# Tuning an antibody Fv against a Fibrella PKD domain protein

The starting design is an antibody Fv that sits across the strands and adjoining loops of its target, a PKD domain-containing protein from Fibrella. None of these binders has been made or tested; every structure and binding effect is a prediction.

Target: MKTLLLSCILTALLGCESFTLERRSFANCIPPSATIGATITRLQADLFLQNPSADIRSVSWDFGDSRALPQTGVRTAYSYDKAGTYLIKATLTNSCSQTALATRSITVNN

Starting design: VH: EVQLVQSGAEVKKPGESLRISCKGSGYTSRRYYITWVRQMPGKGLEWMGRIDPHFSVTNYSPSFQGHVTISADKSISTAYLQWSSLKASDTAMYYCARISYGIPSALDYWGQGTLVTVSS VL: DIQMTQSPSSLSASVGDRVTITCRASQSVYFDLNWYQQKPGKAPKLLIYAADNLHSGVPSRFSGSGSGTDFTLTISSLQPEDFATYYCQQGTGFTAYTFGQGTKVEIK

Folding the sequences together gives this model.
């Protein structure tokens, strides 16, 4: 995040951004990062973050079968209805509201 | 509204078998796990294990592995906790609780509890 | 195994007081920490999930904070119905969830 208080005089819109910046302006925010670990047992996937950055405040898991889930922890488990290959997505959010996407393809079997 | 209704209190003797139940209602079409939690008299909460009733896949706490059996009957939305040979140390309140799929750590709905008393 | 230690084991407070309960994990559980309230003779009730998310229907006087190993439950203005035992619980492992030993809150 950049401190552009001089631009506030020229654009007038920077004043609103400076209030937001003051809440977060003194922290160096590291973008969130992780990879996805998986242990597969038949149709069940046990999913977890590997090597997560220190400042992850929420994770939203997408299991690739068109289901949306609420925010959850660094680990989750999911049982698929049928065998197949699924693209797992984990949306990571830090305390600065920055997001990152981690993905992994997994294959589950009957 | 989600409800978990447990079977009634039990008074048993050491060495007897027992199966208690937890019937769920008020949720459909979503997967869930059922978890069992023990609370010994005057003590805190202990996680025992969980089951995915759809696939009958269980995971046990290491402290309870081999001491109890967790099972389910999906057709009647019921999970079970079973002992083959009760001990006096099994005297406790037993709760079932639900984990919605995708929130594996939080127990969002709880049954009313089943008091199991094992005494000579 | 991850051990969860709550502090204090018990406390007494007056209606209107700010109450703080802490929970410490023996190793990082990241943000995967839940809080429960249990009244005498009743089943536990979820208050806070994932460190700081208020569960549906829970009064806004309850709040959670922390990450990693140190977590706090706060009741901003204690009410008579808040007399209960409070438990923290970690859920970073699929095969072993761990509860803290509990904190009993007594109303003066």
């Amino acid at each position: 995040m950049k401190t552009l208080l001089l631009s506030c005089i020229l654009t007038a819109l920077l004043g609103c951004e400076s209030f937001t910046l003051e809440r977060r302006s003194f922290a160096n925010c590291i973008p969130p990062s992780a990879t996805i670990g998986a242990t597969i047992t038949r149709l069940q996937a046990d999913l977890f973050l590997q090597n997560p950055s220190a400042d992850i405040r929420s994770v939203s898991w997408d299991f690739g079968d068109s289901r949306a889930l609420p925010q959850t922890g660094v680990r989750t488990a999911y049982s698929y209805d049928k065998a197949g290959t699924y693209l797992i997505k984990a949306t990571l959010t830090n305390s600065c509201s920055q997001t990152a996407l981690a993905t992994r393809s997994i294959t589950v079997n009957n | 509204e989600v409800q978990l209704v447990q079977s009634g209190a039990e008074v048993k003797k050491p060495g007897e078998s027992l199966r208690i139940s937890c019937k769920g209602s008020g949720y459909t079409s979503r997967r869930y796990y059922i978890t069992w939690v023990r609370q010994m008299p005057g003590k805190g909460l202990e996680w025992m294990g969980r089951i995915d009733p759809h696939f009958s896949v269980t995971n046990y706490s290491p402290s309870f592995q081999g001491h109890v059996t967790i099972s389910a009957d999906k057709s009647i939305s019921t999970a079970y906790l079973q002992w083959s040979s009760l001990k006096a140390s099994d005297t406790a309140m037993y709760y079932c609780a639900r984990i919605s799929y995708g929130i594996p750590s939080a127990l969002d709905y709880w049954g009313q509890g089943t008091l199991v008393t094992v005494s000579s | 195994d991850i051990q969860m230690t709550q502090s204090p084991s018990s406390l007494s407070a007056s209606v209107g007081d700010r109450v703080t309960i802490t929970c410490r994990a023996s190793q990082s559980v990241y943000f995967d920490l839940n809080w429960y309230q249990q009244k005498p003779g009743k089943a536990p009730k979820l208050l806070i999930y994932a460190a700081d998310n208020l569960h549906s229907g829970v009064p806004s006087r309850f709040s959670g904070s922390g990450s990693g190993t140190d977590f706090t439950l706060t009741i901003s203005s204690l009410q008579p119905e808040d007399f209960a035992t409070y438990y923290c619980q970690q859920g970073t492992g699929f095969t072993a969830y761990t509860f803290g030993q509990g904190t009993k809150v007594e109303i003066k």

Numbering runs sequentially along each chain. Binder residues carry a VH or VL label, and unlabelled residues belong to the target.

On the heavy side, VH R31 forms a salt bridge with D81, VH D52 hydrogen-bonds to S79, and VH Y33, VH F55 and VH V57 cover the surface around A77, L43 and Q44. On the light side, VL Y30 rests on P52 and V74, VL F31 lies against I56 through V59, and CDR-L3 meets R75. Each variant makes one or more swaps in the running best, which begins as this design.

1. In comparison to the running best, the binder carrying VH Y101P shows a predicted loss of affinity. The CDR-H3 tyrosine leans on L69, while the variant has no reliable placement on the target. Proline removes the aromatic ring and restricts the backbone, and either could be responsible.

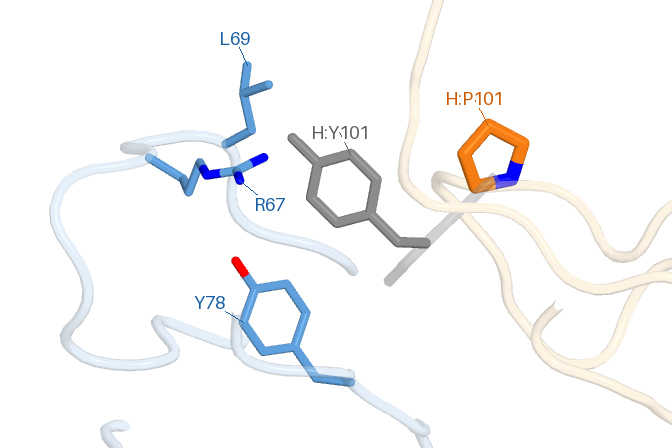
VH Y101P near R67, L69 and Y78, with the old side chain gray, the new one orange and the target's residues blue. Throughout, dashed lines are the polar contacts of just the one model drawn; the discussion ignores those that don't recur across predictions.

2. Think of VL F31W as a predicted downgrade to binding. The phenylalanine, in CDR-L1, fits between the I56–V59 stretch and G73 and V74. With tryptophan the modelled complex becomes uncertain, suggesting that shape matters here as well as aromatic character.

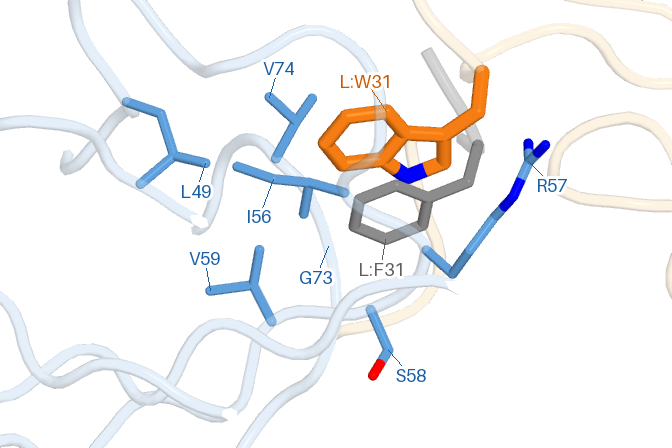
VL F31W among L49, I56 through V59, G73 and V74.

3. For the variant with VH Y101F, VH G102A, VL F31T and VL T92V, the interface is predicted to bind worse. The original residues reach L69, T72, the I56–V59 stretch and R75, respectively, but their replacements cannot be placed dependably. Threonine would plausibly cover less than the VL F31 ring, though any of the swaps could contribute.

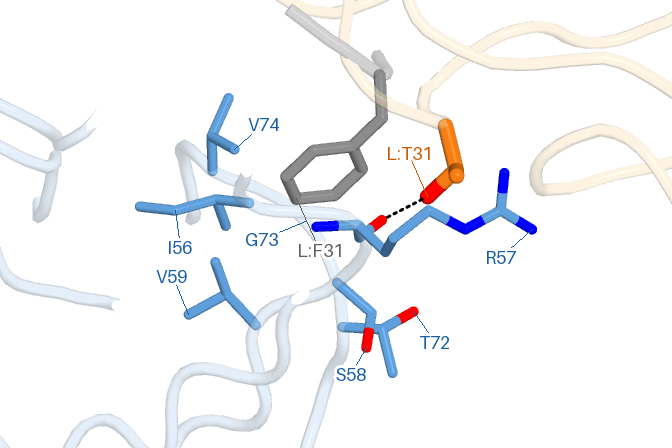
VL F31T beside I56 through V59 and T72 through V74.

4. Should the binder carry VH R50P and VL F31L, its affinity is expected to fall. The arginine only grazes Q44, D46 and A77, whereas the phenylalanine packs broadly. No clear binding arrangement emerges. Proline might distort CDR-H2, or leucine might be a poor substitute for a flat ring.

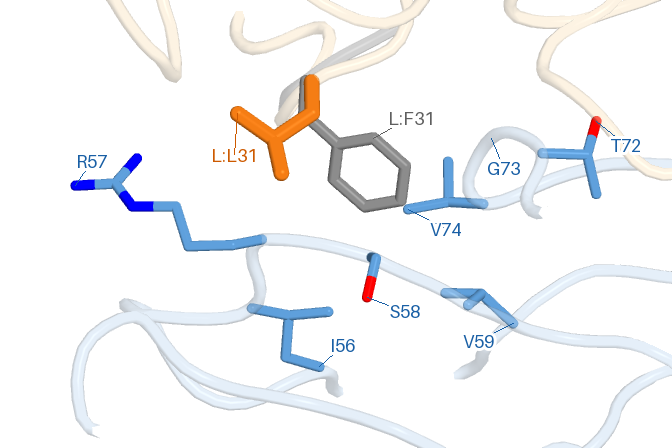
VL F31L laid onto the earlier design's pose, near I56 through V59 and V74.

5. Compared with the running best, the binder carrying VH V57N, VH G102D, VL D32L and VL T92H loses predicted affinity. These positions originally meet Q44, T72, G73 and R75, respectively. How the variant sits is unresolved, so the contacts cannot single out a cause.

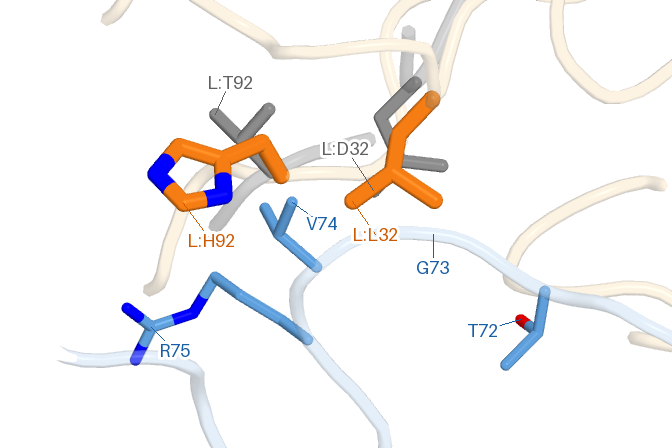
VL D32L and VL T92H laid onto the earlier design's pose, beside T72 through R75.

6. Think of VH V57I with VH I103S as a predicted upgrade, and the new running best. Isoleucine keeps valine's contact with Q44 and extends to R42, while VH S103, like its predecessor, only brushes T72. Elsewhere, VL T92 trades its backbone hydrogen bond to R75 for packing on V74. The extra reach in CDR-H2 may help, but neither swap is tested alone.

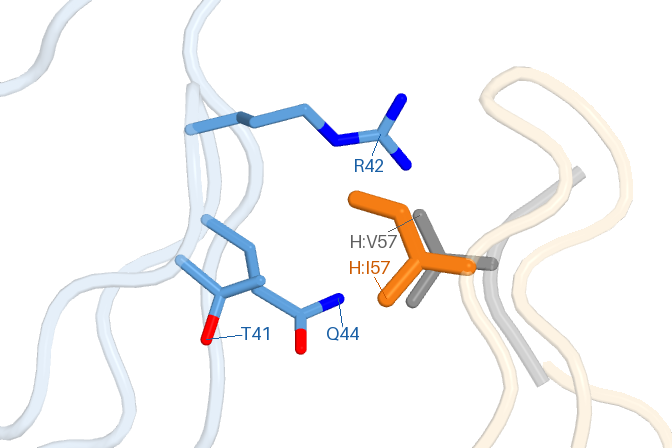
VH V57I next to T41, R42 and Q44.

7. For the VH I57L and VL D32I variant, the modelled interface binds much worse. In the running best, VH I57 rests on R42 and Q44, and VL D32 hydrogen-bonds to the V74 backbone. The variant's position is too uncertain to read, but an isoleucine side chain cannot supply that bond, which may be part of the cost.

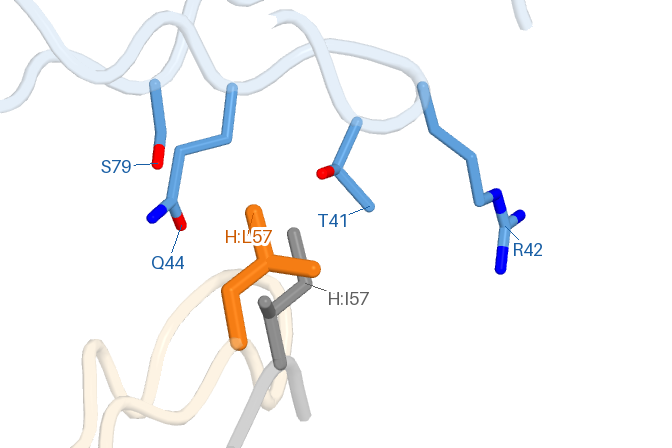
VH I57L with T41, R42, Q44 and S79.

8. Should the binder carry VH Y33F, VH F55N, VL N53K and VL G91S, its predicted affinity rises, and all four carry forward. VH N55 replaces ring packing on L43 and S79 with a hydrogen bond to S79 and a backbone bond to R42. VH F33 gives up bonding to the A77 backbone and packs against that residue. VL S91 skims R75, and VL K53 makes no lasting contact. A polar partner may suit the S79 hydroxyl, though VL D32 and VL T92 also gain bonds to R75, and the credit cannot be divided.

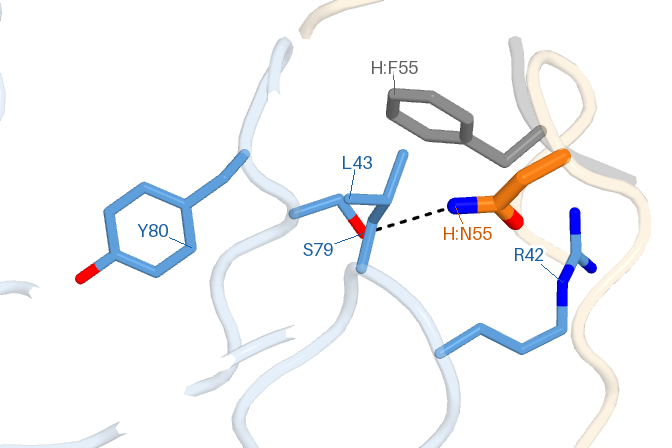
VH F55N beside R42, L43, S79 and Y80.

9. In comparison to the running best, the binder carrying VH Y101F, VL Y30F, VL F31L and VL F94W shows a large predicted loss of affinity. The original rings span the site, from Y78 to P52, I56 and R75. Every replacement is hydrophobic, yet no trustworthy arrangement results, as with each earlier variant that alters VL F31.

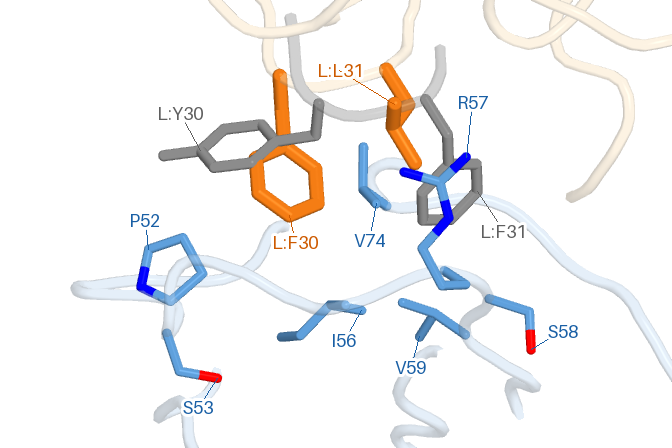
VL F31L and VL Y30F near P52, I56 through V59 and V74.

10. Think of VH Y101G, VL Y30W, VL T92W and VL Y97I together as a computed downgrade. Glycine abandons the packing on Y78 and S79, and VL I97 loses a faint touch on R75. VL W30 still covers P52 and V74, while VL W92 lies against V74 and R75 without the old backbone bond. The binder shifts and sheds further bonds to R75, perhaps to accommodate the bulky rings.

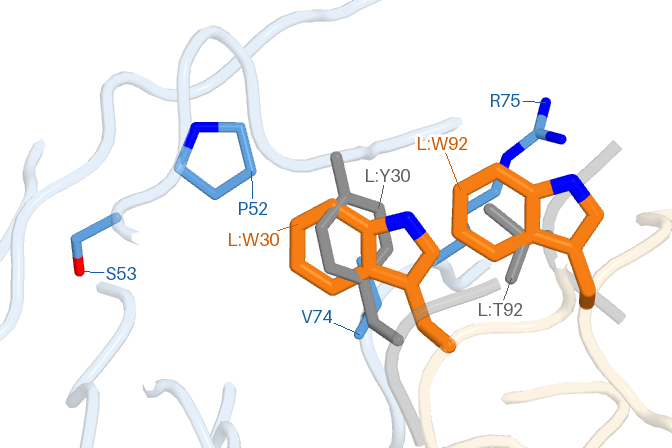
VL Y30W and VL T92W with P52, S53, V74 and R75.

11. For the VH D52R variant, the interface is predicted to bind far worse. Arginine keeps the hydrogen bond to S79 and adds packing, so the local contacts do not explain the drop. Farther away, VL D32 and VL G93 lose hydrogen bonds with R75, hinting that the long, positive side chain changes how the Fv is seated.

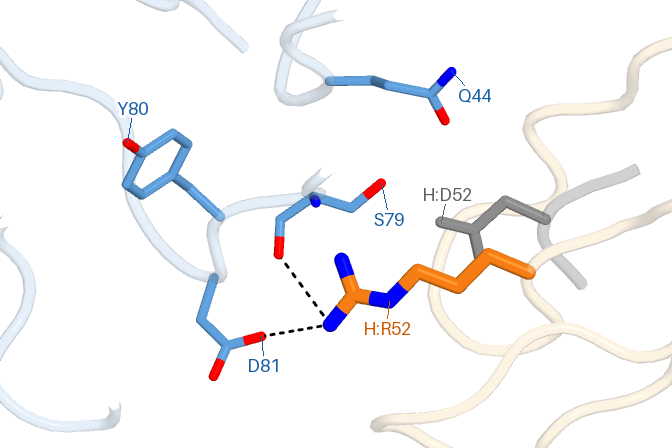
VH D52R near Q44, S79, Y80 and D81.

12. Should the binder carry VH P104D, its affinity is expected to rise, and the swap joins the running best. This CDR-H3 position makes only glancing contact, with Q71 and T72 before and G73 and R75 after. Aspartate may benefit from the positive charge of R75, or removing proline may relax the loop; the contacts leave this open.

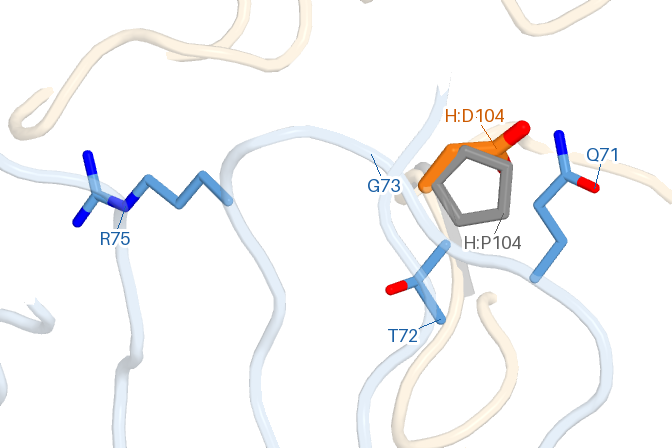
VH P104D alongside Q71, T72, G73 and R75.

13. Against the running best, the binder carrying VL Y30L shows a predicted gain in affinity and takes its place. Leucine covers P52 and V74 as tyrosine does, so this nonpolar patch appears not to need a ring. Salt bridges also form from VH R31 to D81 and from VH R50 to D46. The smaller side chain may let the heavy chain settle more favorably.

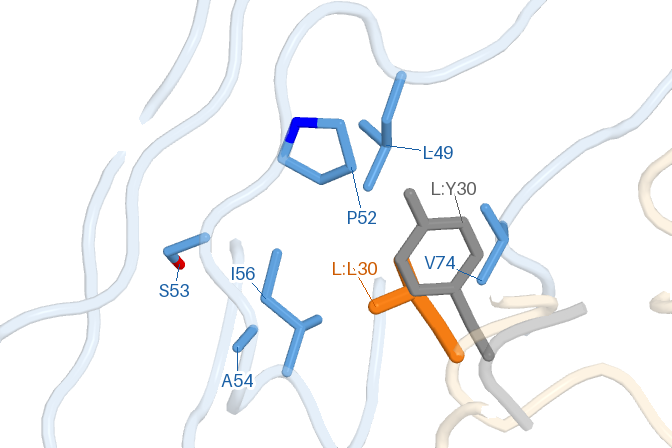
VL Y30L with P52, S53, A54 and V74.

14. Think of VH I57Y, VL D32W, VL T92E and VL F94Q as a major predicted downgrade. VH Y57 hydrogen-bonds to Q44, VL E92 pairs with R75, and VL Q94 bonds to the T72 backbone. VL W32 packs widely but lacks aspartate's bonds to the V74 and R75 backbone. The binder also moves, breaking the salt bridges from VH R30 and VH R31 to D81. The new contacts apparently cannot repay those losses.

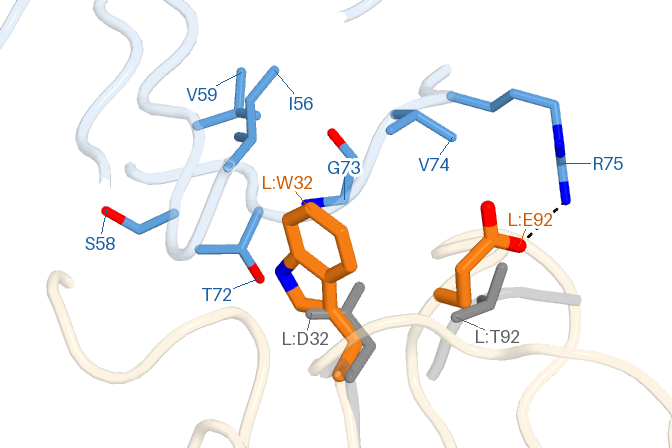
VL D32W and VL T92E near I56, V59, V74 and R75, with the old binder laid onto the new pose.

15. For the VH D52R and VL F94T variant, the computed interface binds worse. Arginine leaves S79 to bond with Q44 and the A77 backbone, and threonine scarcely reaches R75, where phenylalanine packs. VH R31 also loses its salt bridge to D81, a plausible part of the cost.

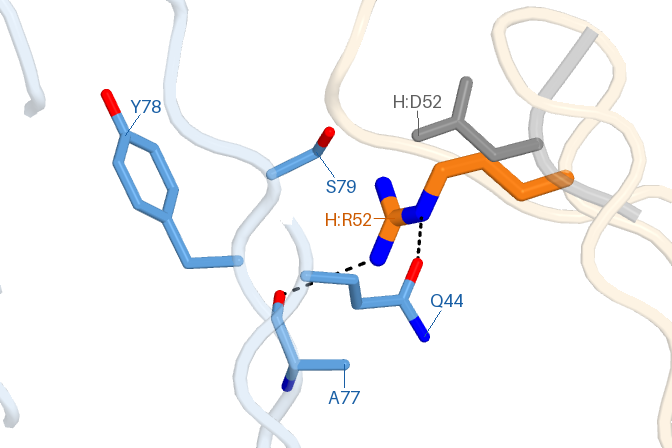
VH D52R beside Q44, A77, Y78 and S79.

16. Should the binder carry VH D52R alone, its predicted affinity falls sharply. Arginine bonds to Q44 and the A77 backbone as well as S79, but VH R31 again parts from D81. The swap is thus harmful without VL F94T, and the contacts do not show why that pairing suffers less.

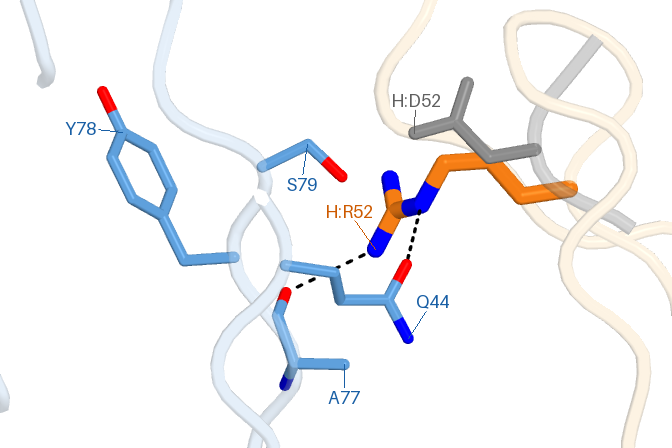
VH D52R with Q44 and A77 through S79.

17. In comparison to the running best, the binder carrying VH D52R and VH Y101P shows a steep predicted loss of affinity. Arginine exchanges the S79 hydrogen bond for bonds to Q44 and the A77 backbone, while proline gives up Y78 and S79. Bonds from VH N55 to S79 and VH G102 to T76 disappear too. Each swap has lost on its own, and neither appears to rescue the other.

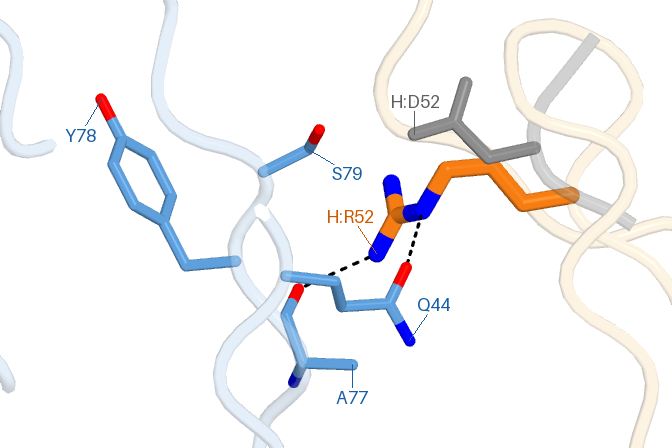
VH D52R among Q44, A77, Y78 and S79.

18. Think of VL T92F as a downgrade to predicted binding. The backbone hydrogen bond to R75 gives way to packing on V74. Variant 6 improves despite a similar trade, so that bond is probably not the whole explanation; the ring's bulk may also sit poorly in CDR-L3.

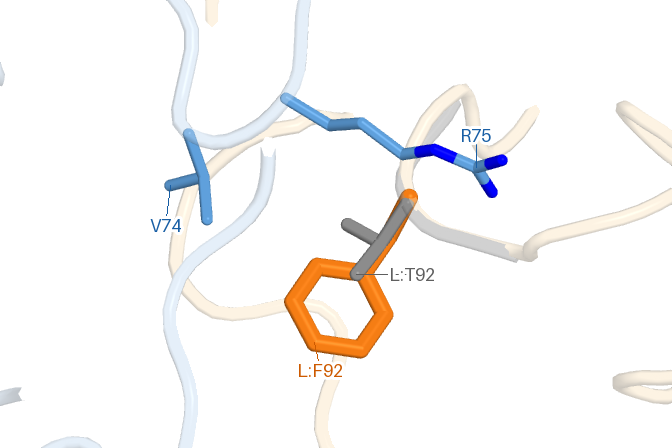
VL T92F next to V74 and R75.

The overall best is variant 13, predicted to bind far better than the start. It carries VH Y33F, VH F55N, VH V57I, VH I103S and VH P104D, along with VL Y30L, VL N53K and VL G91S.

Final design: VH: EVQLVQSGAEVKKPGESLRISCKGSGYTSRRYFITWVRQMPGKGLEWMGRIDPHNSITNYSPSFQGHVTISADKSISTAYLQWSSLKASDTAMYYCARISYGSDSALDYWGQGTLVTVSS VL: DIQMTQSPSSLSASVGDRVTITCRASQSVLFDLNWYQQKPGKAPKLLIYAADKLHSGVPSRFSGSGSGTDFTLTISSLQPEDFATYYCQQSTGFTAYTFGQGTKVEIK

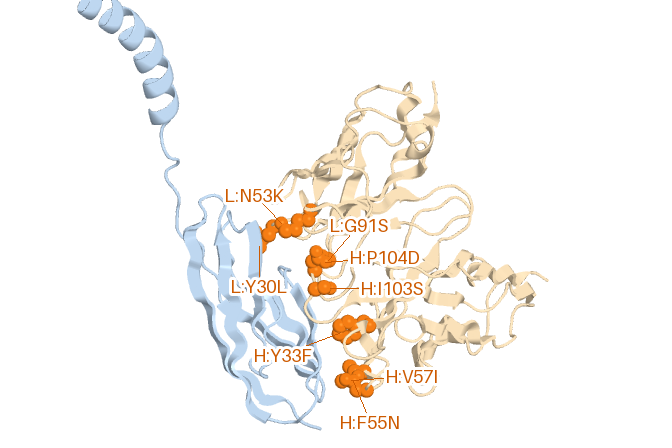
The whole final complex, with the target pale blue, the binder pale orange and side chains that differ from the start as orange spheres.

Against this target, the predictions favor a largely polar heavy-chain surface. In the confidently modelled final interface, VH R30 and VH R31 pair with D81, VH R50 pairs with D46, and the short side chains of VH D52 and VH N55 bond to S79. Around them, VH I57 packs against T41, R42 and Q44, VH F33 against A77, and VH Y101 against Y78 and S79. CDR-H3 adds backbone bonds to T72, T76 and A77, and does better with aspartate than proline at VH position 104.

On the light chain, they favor well-fitted hydrophobic side chains: VL L30 on P52 and V74, VL F31 between the I56–V59 stretch and V74, and VL F94 along R75. Small polar residues, VL D32 and VL T92, hold the hydrogen bonds around V74 and R75.

The clearest swaps to avoid, each predicted to hurt on its own, are VH D52R, VH Y101P, VL F31W and VL T92F. Hydrophobic replacements for VL D32 also fare badly, though they appear only alongside other swaps. Be wary of a large side chain that adds local contacts while loosening hydrogen bonds and salt bridges elsewhere.